A helical minibinder against a cysteine-rich oxidoreductase subunit

A surface made mostly of loops poses an awkward chemical problem. Its backbone carbonyls and acidic side chains lie close to small greasy patches, and a binder has to cover the grease without stranding polar groups away from water. Here the surface belonged to 2-oxoglutarate ferredoxin oxidoreductase subunit delta, possibly just one domain of it, and the binder was a 92-residue helical miniprotein. All structures and binding outcomes below are computer predictions, not measurements.

Target sequence: MAVKKYNEGSITIEIDEDKCNADGECVNVCPTNVFEIVDGKSKAIRIADCIECCACVDACPTKAIKHHSC

Starting binder: SMERKMAKLKGQSPKAREALAVLVEKILGLPDEDAESEESERLIRKLGIVAKNLSKEQIRDAIDFLEDVFREAGAERMLALIRANLEEVRNN

Predicted starting complex, target first:
Amino acid sequence: MAVKKYNEGSITIEIDEDKCNADGECVNVCPTNVFEIVDGKSKAIRIADCIECCACVDACPTKAIKHHSC
Amino acid sequence: SMERKMAKLKGQSPKAREALAVLVEKILGLPDEDAESEESERLIRKLGIVAKNLSKEQIRDAIDFLEDVFREAGAERMLALIRANLEEVRNN
């Protein structure tokens, strides 16, 4: 189980890399480009730019993303 | 109506329109007298992040939208800060 946590201020995003299929949906829907595919896995490398819109959670087909503001 | 105001953003991507709408609702959830608060400044900074991904024409359209919304709400202090932030982004 490879859950990676990303924290910035009050924002916490967890990505379960075992569920992630690298389909790019969370990368495509994020309006501020928080996510990037690195080594076939989605990473929240720009979490400081997150606007807490919850689009990434809604768009992920495998439910790999948990956003604590959502 | 928000739908009428959103028409000013038809040249924006669906992602950009959604981001602007989300941030507007979050900012208007704060009292205008708190326009200089840490939370308000944080949200206004996020508007700047959205704007950096827009063309200069799209930023102008976003400013027109924000003026329409914030003036209707009577949130003139928020609007002044938002304009200053987005004009700086547009000019850089």

The starting binder met the target with two helices. From helix 2, K15 lay along target residues N28 to P31, while A19, V22 and L23 touched the target's P31, C53 and I51, respectively. From helix 3, R42 paired with target E52, K46 lay against target C50 and I51, and I49 rested on target T32 and D49. Each step mutated the incumbent, the best design up to that point, and was compared with it.

The first step was E18M, at a helix 2 glutamate that had no lasting contact with the target. My guess from the prediction was that it strengthened binding, and it became the incumbent. The methionine packed against target P31 and C53, and binder V22 picked up target I51, although K15 gave up its hydrogen bond to the target's C30 backbone. A flexible, nonpolar side chain probably suited a proline ring and a cysteine better than a carboxylate had.

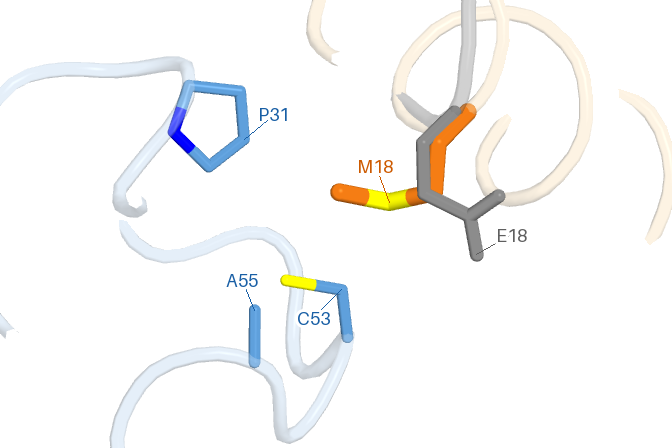
E18M beside target P31, C53 and A55, with the old side chain in gray, the new one in orange and target residues in blue. The close-ups each come from a single predicted structure, whose polar contacts are dashed; the text goes by what most predictions agree on, which may be fewer bonds.

Step 2, A19D+L23F+I49W, changed residues that rested on target P31, on I51, and on T32 and D49, respectively. It rendered the binder far less potent in the prediction and was dropped. No reliable docked arrangement emerged. A charge against the proline or crowding by either aromatic ring could have been responsible.

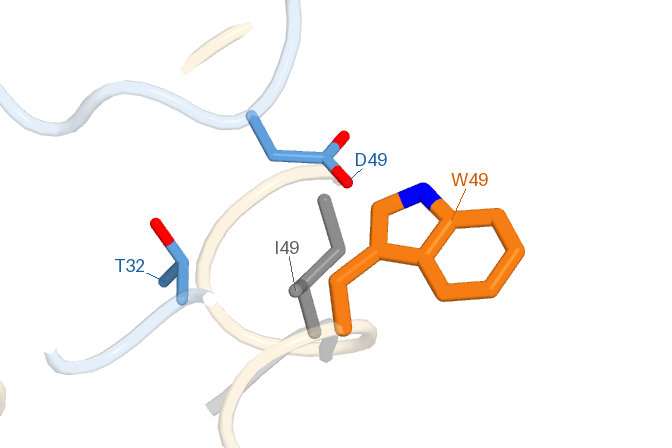
I49W near target T32 and D49, with the variant overlaid on the earlier design's pose.

Step 3, L23I+K26L, altered the helix 2 residues lying against target I51 and E52, respectively. The variant was thought to be much less able to bind, and the incumbent stayed. Its position on the target was uncertain, but removing a positive charge beside a glutamate and branching residue 23 close to the backbone were both plausible costs.

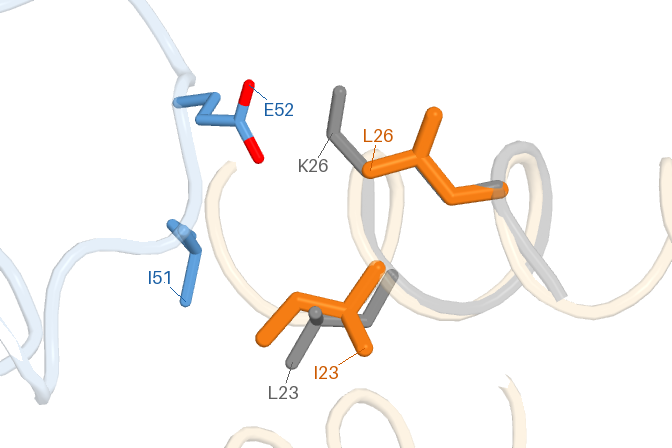
L23I and K26L near target I51 and E52, with the variant superposed on the earlier pose.

Step 4 was R45E+K46E on helix 3. In the incumbent, R45 formed a salt bridge with target D49, while K46 lay across target D49, C50 and I51 and hydrogen-bonded to the C50 backbone. The mutant was expected to bind far less avidly and was discarded. It found no convincing placement, probably because two carboxylates now faced an aspartate and backbone oxygens that had been served by hydrogen-bond donors.

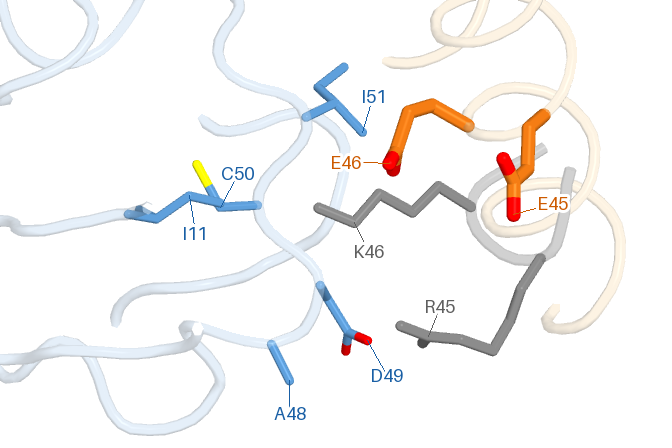
R45E and K46E with target I11, A48, D49, C50 and I51.

Step 5, K15G, removed a side chain that packed on target V29 and P31, at a residue hydrogen-bonded to the target's N28 backbone. My reading of the prediction was that it weakened binding, so the lysine stayed. The complex could not be modelled with confidence. Glycine offers no side chain to pack and also loosens helices, and either may have mattered.

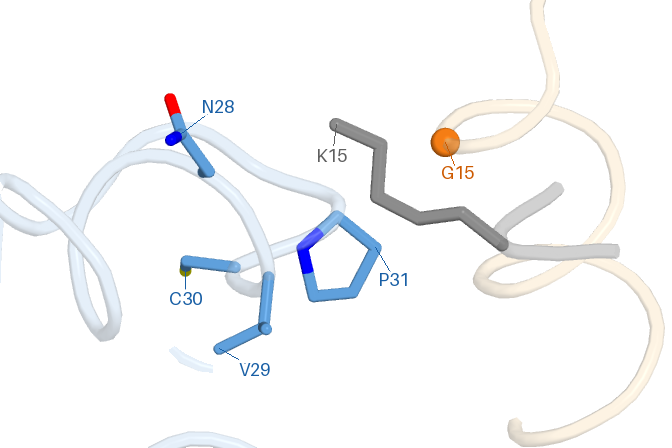
K15G beside target N28, V29, C30 and P31.

Step 6, I49V+R90L, shortened the isoleucine on target T32 and D49 and replaced a helix 5 arginine that had no stable target contact. The pair made the binder more potent, as modelled, and both were carried forward. V49 kept the same partners, L90 stayed off the interface, and binder N53 gained a hydrogen bond to the target's P31 backbone. The smaller side chain may have let helix 3 settle closer, though neither mutation was tried alone.

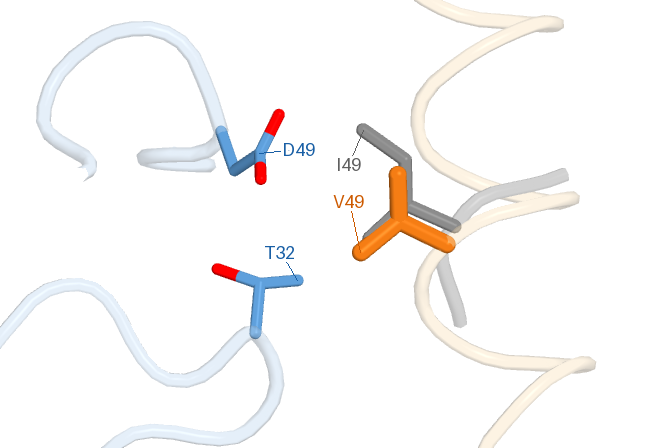
I49V against target T32 and D49.

Step 7 was M18L+R45K. The methionine had covered target P31 and C53, and the arginine had held both the target's A48 backbone and its D49 side chain. This variant was predicted to be much less able to bind and was set aside. L18 only grazed target A55, K45 found no regular partner, and a new salt bridge from binder R42 to target E52 did not compensate. Each replacement kept the chemical class but apparently lacked the necessary reach or shape.

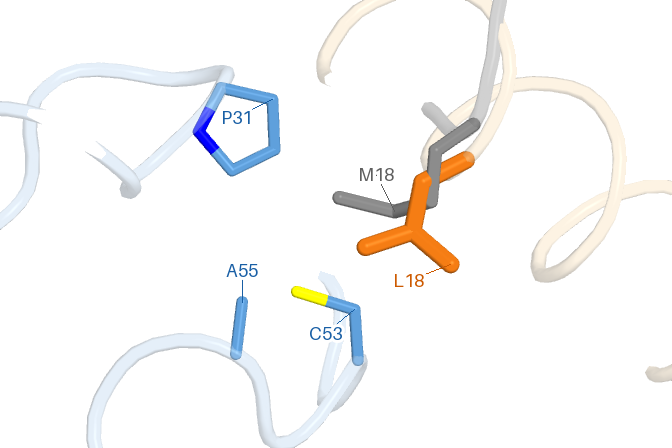
M18L with target P31, C53 and A55.

Step 8, K46R, changed only the lysine that spanned target D49 to I51 and bonded to the C50 backbone. The mutant was expected to bind far less avidly than the incumbent and was not kept. Arginine preserved the hydrogen bond and the packing on target C50 and I51, but no longer lay against D49. That seems a small loss for so large an effect; perhaps the broad guanidinium fitted poorly where a slender lysine had sat.

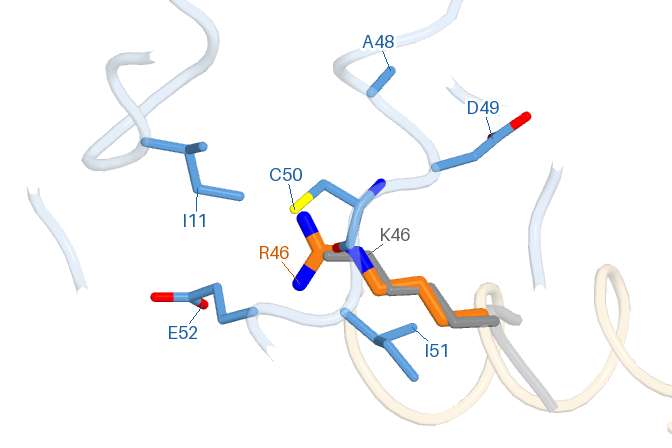
K46R among target I11, A48, D49, C50, I51 and E52.

Step 9, K26P+R45K, replaced a lysine that by then only brushed target I51 and E52, along with the arginine holding target A48 and D49. I took the prediction to mean greatly weakened binding, and the incumbent stood. Neither new residue engaged the target, binder V22 and K46 lost packing, and binder R42 again paired with target E52. Proline may have distorted helix 2, and lysine once more failed to reproduce the arginine's contacts.

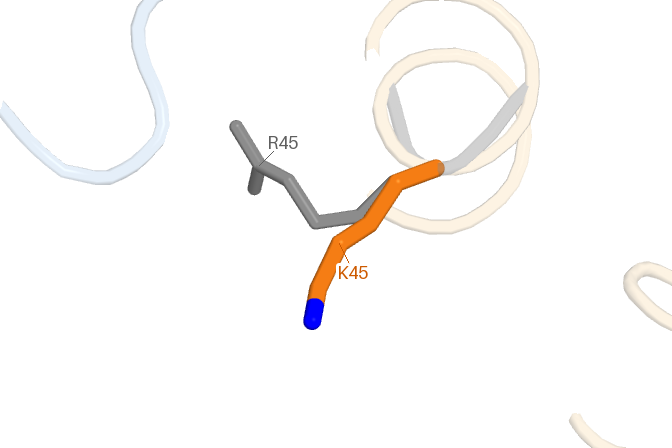
R45K, with the old binder laid onto the new pose and no target residue close enough to draw.

Step 10, E3P+N85Q, involved positions in helices 1 and 5, neither in regular contact with the target. It rendered the binder more potent by computation and became the incumbent. The new residues also stayed clear of the target, so contacts did not explain the gain. Proline is often comfortable in a helix's first turn and glutamine favors helices more than asparagine does, so an effect on the fold was conceivable.

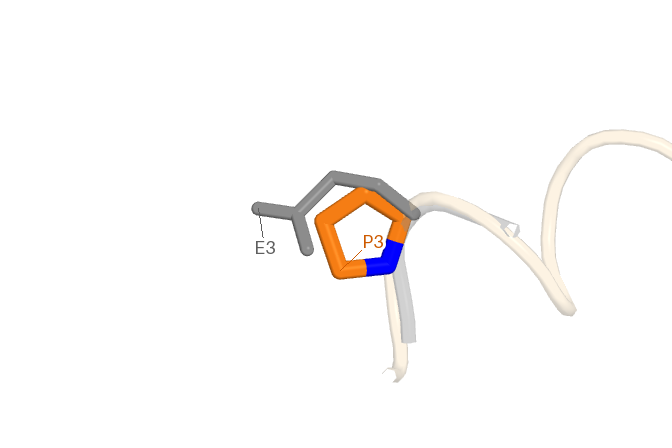
E3P, with no target residue near enough to be shown.

Step 11, V50I, added one carbon to a helix 3 valine that just grazed target T32. The variant was thought to be far less able to bind, and valine was retained. The isoleucine made no better contact with T32, while binder R45 lost both its polar links and binder N53 lost its bond to the target's P31 backbone. The extra bulk probably nudged helix 3 out of position.

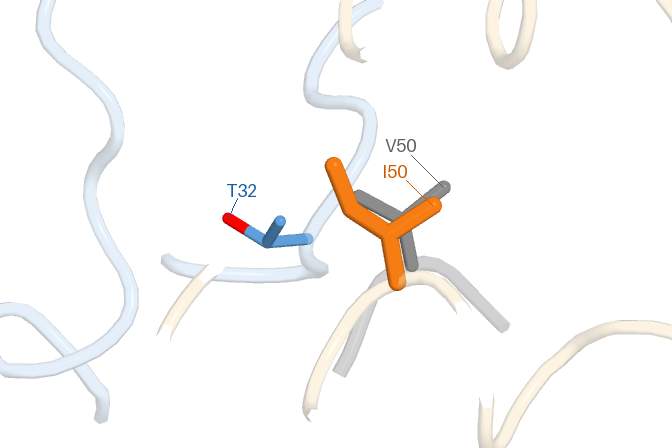
V50I next to target T32.

Step 12, A19F+K46Y+V49E, replaced the alanine on target P31, the lysine along target D49 to I51, and the valine on target T32 and D49. The mutant was expected to bind much less avidly and was abandoned. With no trustworthy complex to inspect, I could only suspect crowding by the two rings, or repulsion between the new glutamate and target D49.

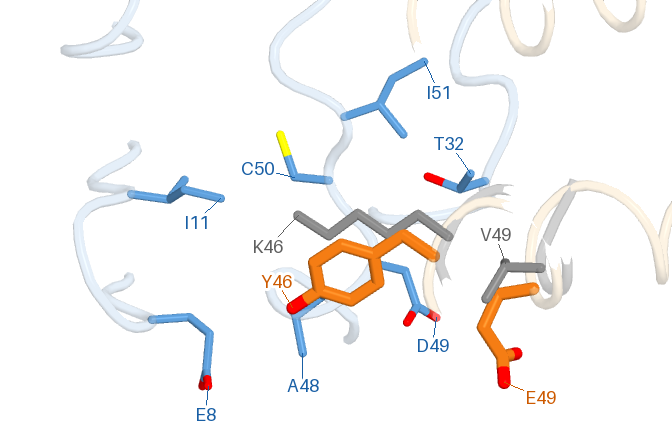
K46Y and V49E near target T32, D49, C50 and I51, with the variant overlaid on the earlier pose.

Step 13, Q12L+L43H+Q58E, changed positions in a loop, helix 3 and helix 4, none with a persistent target contact. My guess, going by the prediction, was that it strengthened binding, and all three mutations were kept. None of the new side chains engaged the target either, so the interface offered no explanation and no single mutation could take the credit.

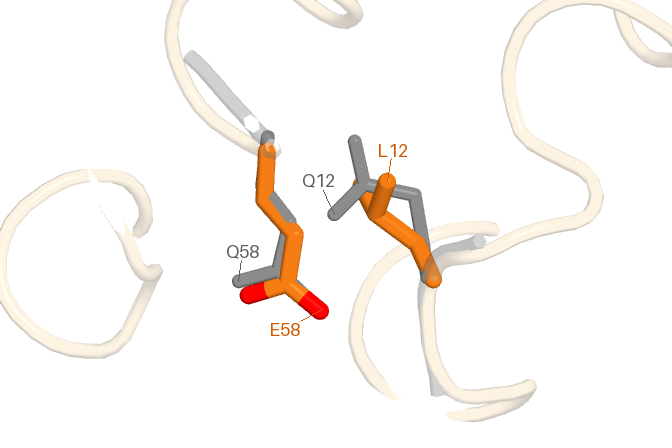
Q12L and Q58E, with no target residue within drawing distance.

Step 14 was L23A+V49A+N53S. The leucine had packed on target I51 and the valine on target T32 and D49, while the asparagine hydrogen-bonded to the target's P31 backbone and to N33. The combination left the binder far less potent in the model and was rejected. No dependable binding mode remained, presumably because shortening three contact residues at once left too little surface to hold.

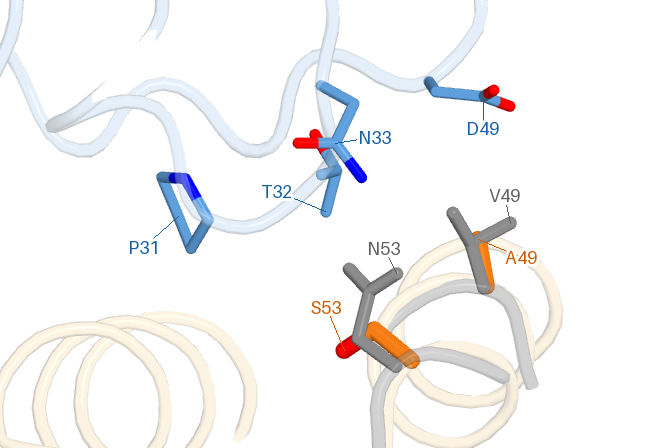
V49A and N53S with target P31, T32, N33 and D49.

Step 15, L23F+R45N, exchanged the leucine on target I51 and the arginine on target A48 and D49. The variant was predicted to be much less able to bind, and the incumbent remained. Neither replacement held on to the target. Binder K15 also slipped off target P31, and binder K26 lost the salt bridge it had by then formed with target E52. Asparagine was probably too short, besides being uncharged, and the ring may not have fitted the leucine's place.

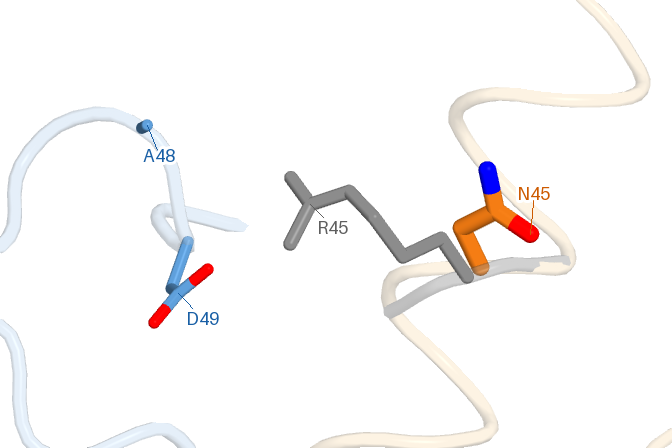
R45N near target A48 and D49.

Step 16, K15Y+V49G, altered the lysine along target N28, V29 and P31 and the valine on target T32 and D49. The mutant was expected to bind far less avidly and was not pursued. Its docking was unresolved. Tyrosine may have been a poor stand-in for a flexible amine, while glycine stripped packing from helix 3.

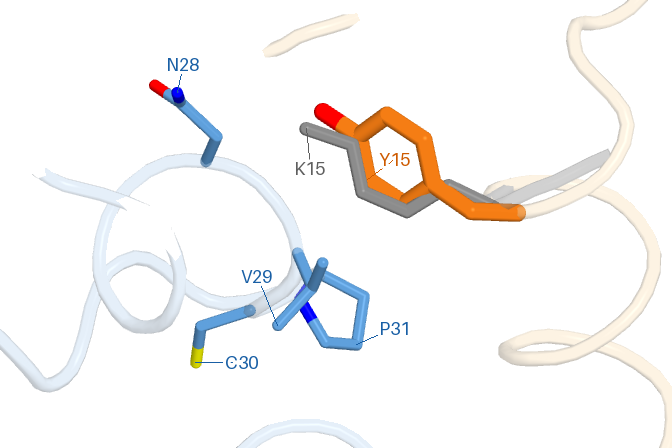
K15Y near target N28 to P31, with the variant superposed on the earlier pose.

Step 17, K46H+N53W, replaced two hydrogen-bonding residues, the lysine at the target's C50 backbone and the asparagine at target P31 and N33. I read the prediction as weakened binding, and the incumbent was kept. H46 preserved the backbone bond but packed on target I51 and E52, leaving D49 and C50. W53 lay on target T32 and N33 and bonded to the T32 backbone. Binder K15 and V22 found new contacts, but K26 lost its salt bridge and R45 its backbone bond, suggesting that the rings were accommodated at their neighbors' expense.

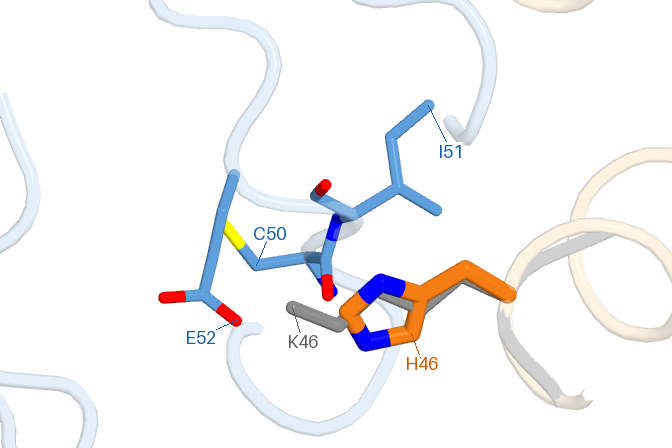
K46H with target C50, I51 and E52, the old binder being laid onto the new pose.

Step 18, K15L+A19V+K46F, changed both lysines that bonded to the target's backbone, at N28 and C50, and the alanine on target P31. It rendered the binder far less potent in the prediction and was dropped. No credible complex formed. Neither leucine nor phenylalanine can donate a side-chain hydrogen bond, which was a likely cost, and valine may have crowded the proline.

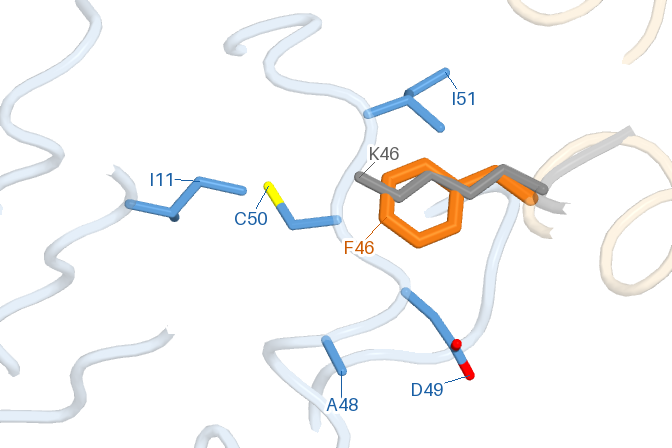
K46F near target A48, D49, C50 and I51, with the variant overlaid on the earlier pose.

Step 19, P3E+M18E, restored two starting glutamates, replacing a proline away from the interface and the methionine on target P31 and C53. The variant was thought to be far less able to bind and was discarded. Neither glutamate made a lasting contact. Loss of the methionine's packing was the likelier cause, given the first step, though the proline may have contributed.

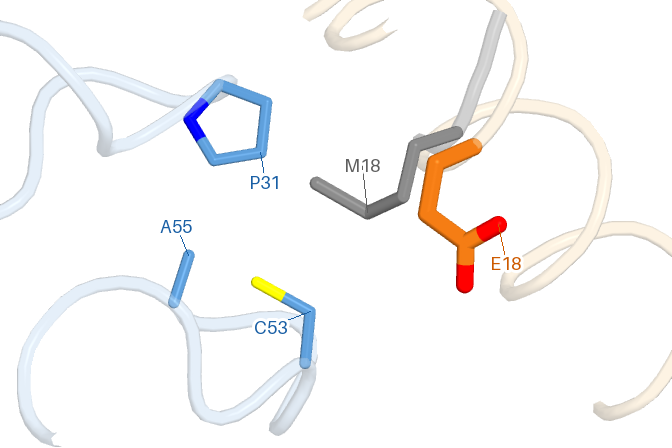
M18E beside target P31, C53 and A55.

The best design was therefore the incumbent from step 13, carrying E3P+Q12L+E18M+L43H+I49V+Q58E+N85Q+R90L. It had a confidently modelled interface and was predicted to bind far better than the start.

Final binder: SMPRKMAKLKGLSPKARMALAVLVEKILGLPDEDAESEESERHIRKLGVVAKNLSKEEIRDAIDFLEDVFREAGAERMLALIRAQLEEVLNN

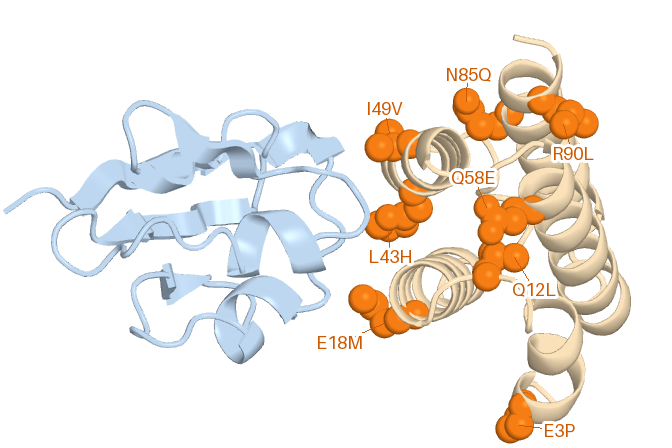
The whole final complex, with the target in pale blue, the binder in pale orange and side chains that differ from the start as orange spheres.

For this target, the predictions favored a closely fitted nonpolar patch surrounded by hydrogen-bond donors. On binder helix 2, that meant a flexible methionine at 18 over target P31 and C53, a small A19 against the same proline, and aliphatic V22 and L23 on target I51. On helix 3, they favored compact valines at 49 and 50 near target T32.

Around that patch, they favored binder K15 at the target's N28 backbone, K46 at its C50 backbone and N53 at its P31 backbone and N33, with R45 and K26 answering the target's acids D49 and E52. Single mutations supported the binder's K15, M18, K46 and V50; the other preferences rested on contacts or combined mutations and were less certain.

The predictions argued against acids facing the target's carboxylates and carbonyls, aromatic rings in place of the fitted side chains, and paring contact residues down to alanine or glycine. Even conservative exchanges such as K46R and V50I were strongly disfavored, so shape appeared to count as much as chemical class. Some predicted gains came from positions off the interface, for reasons the contacts did not reveal.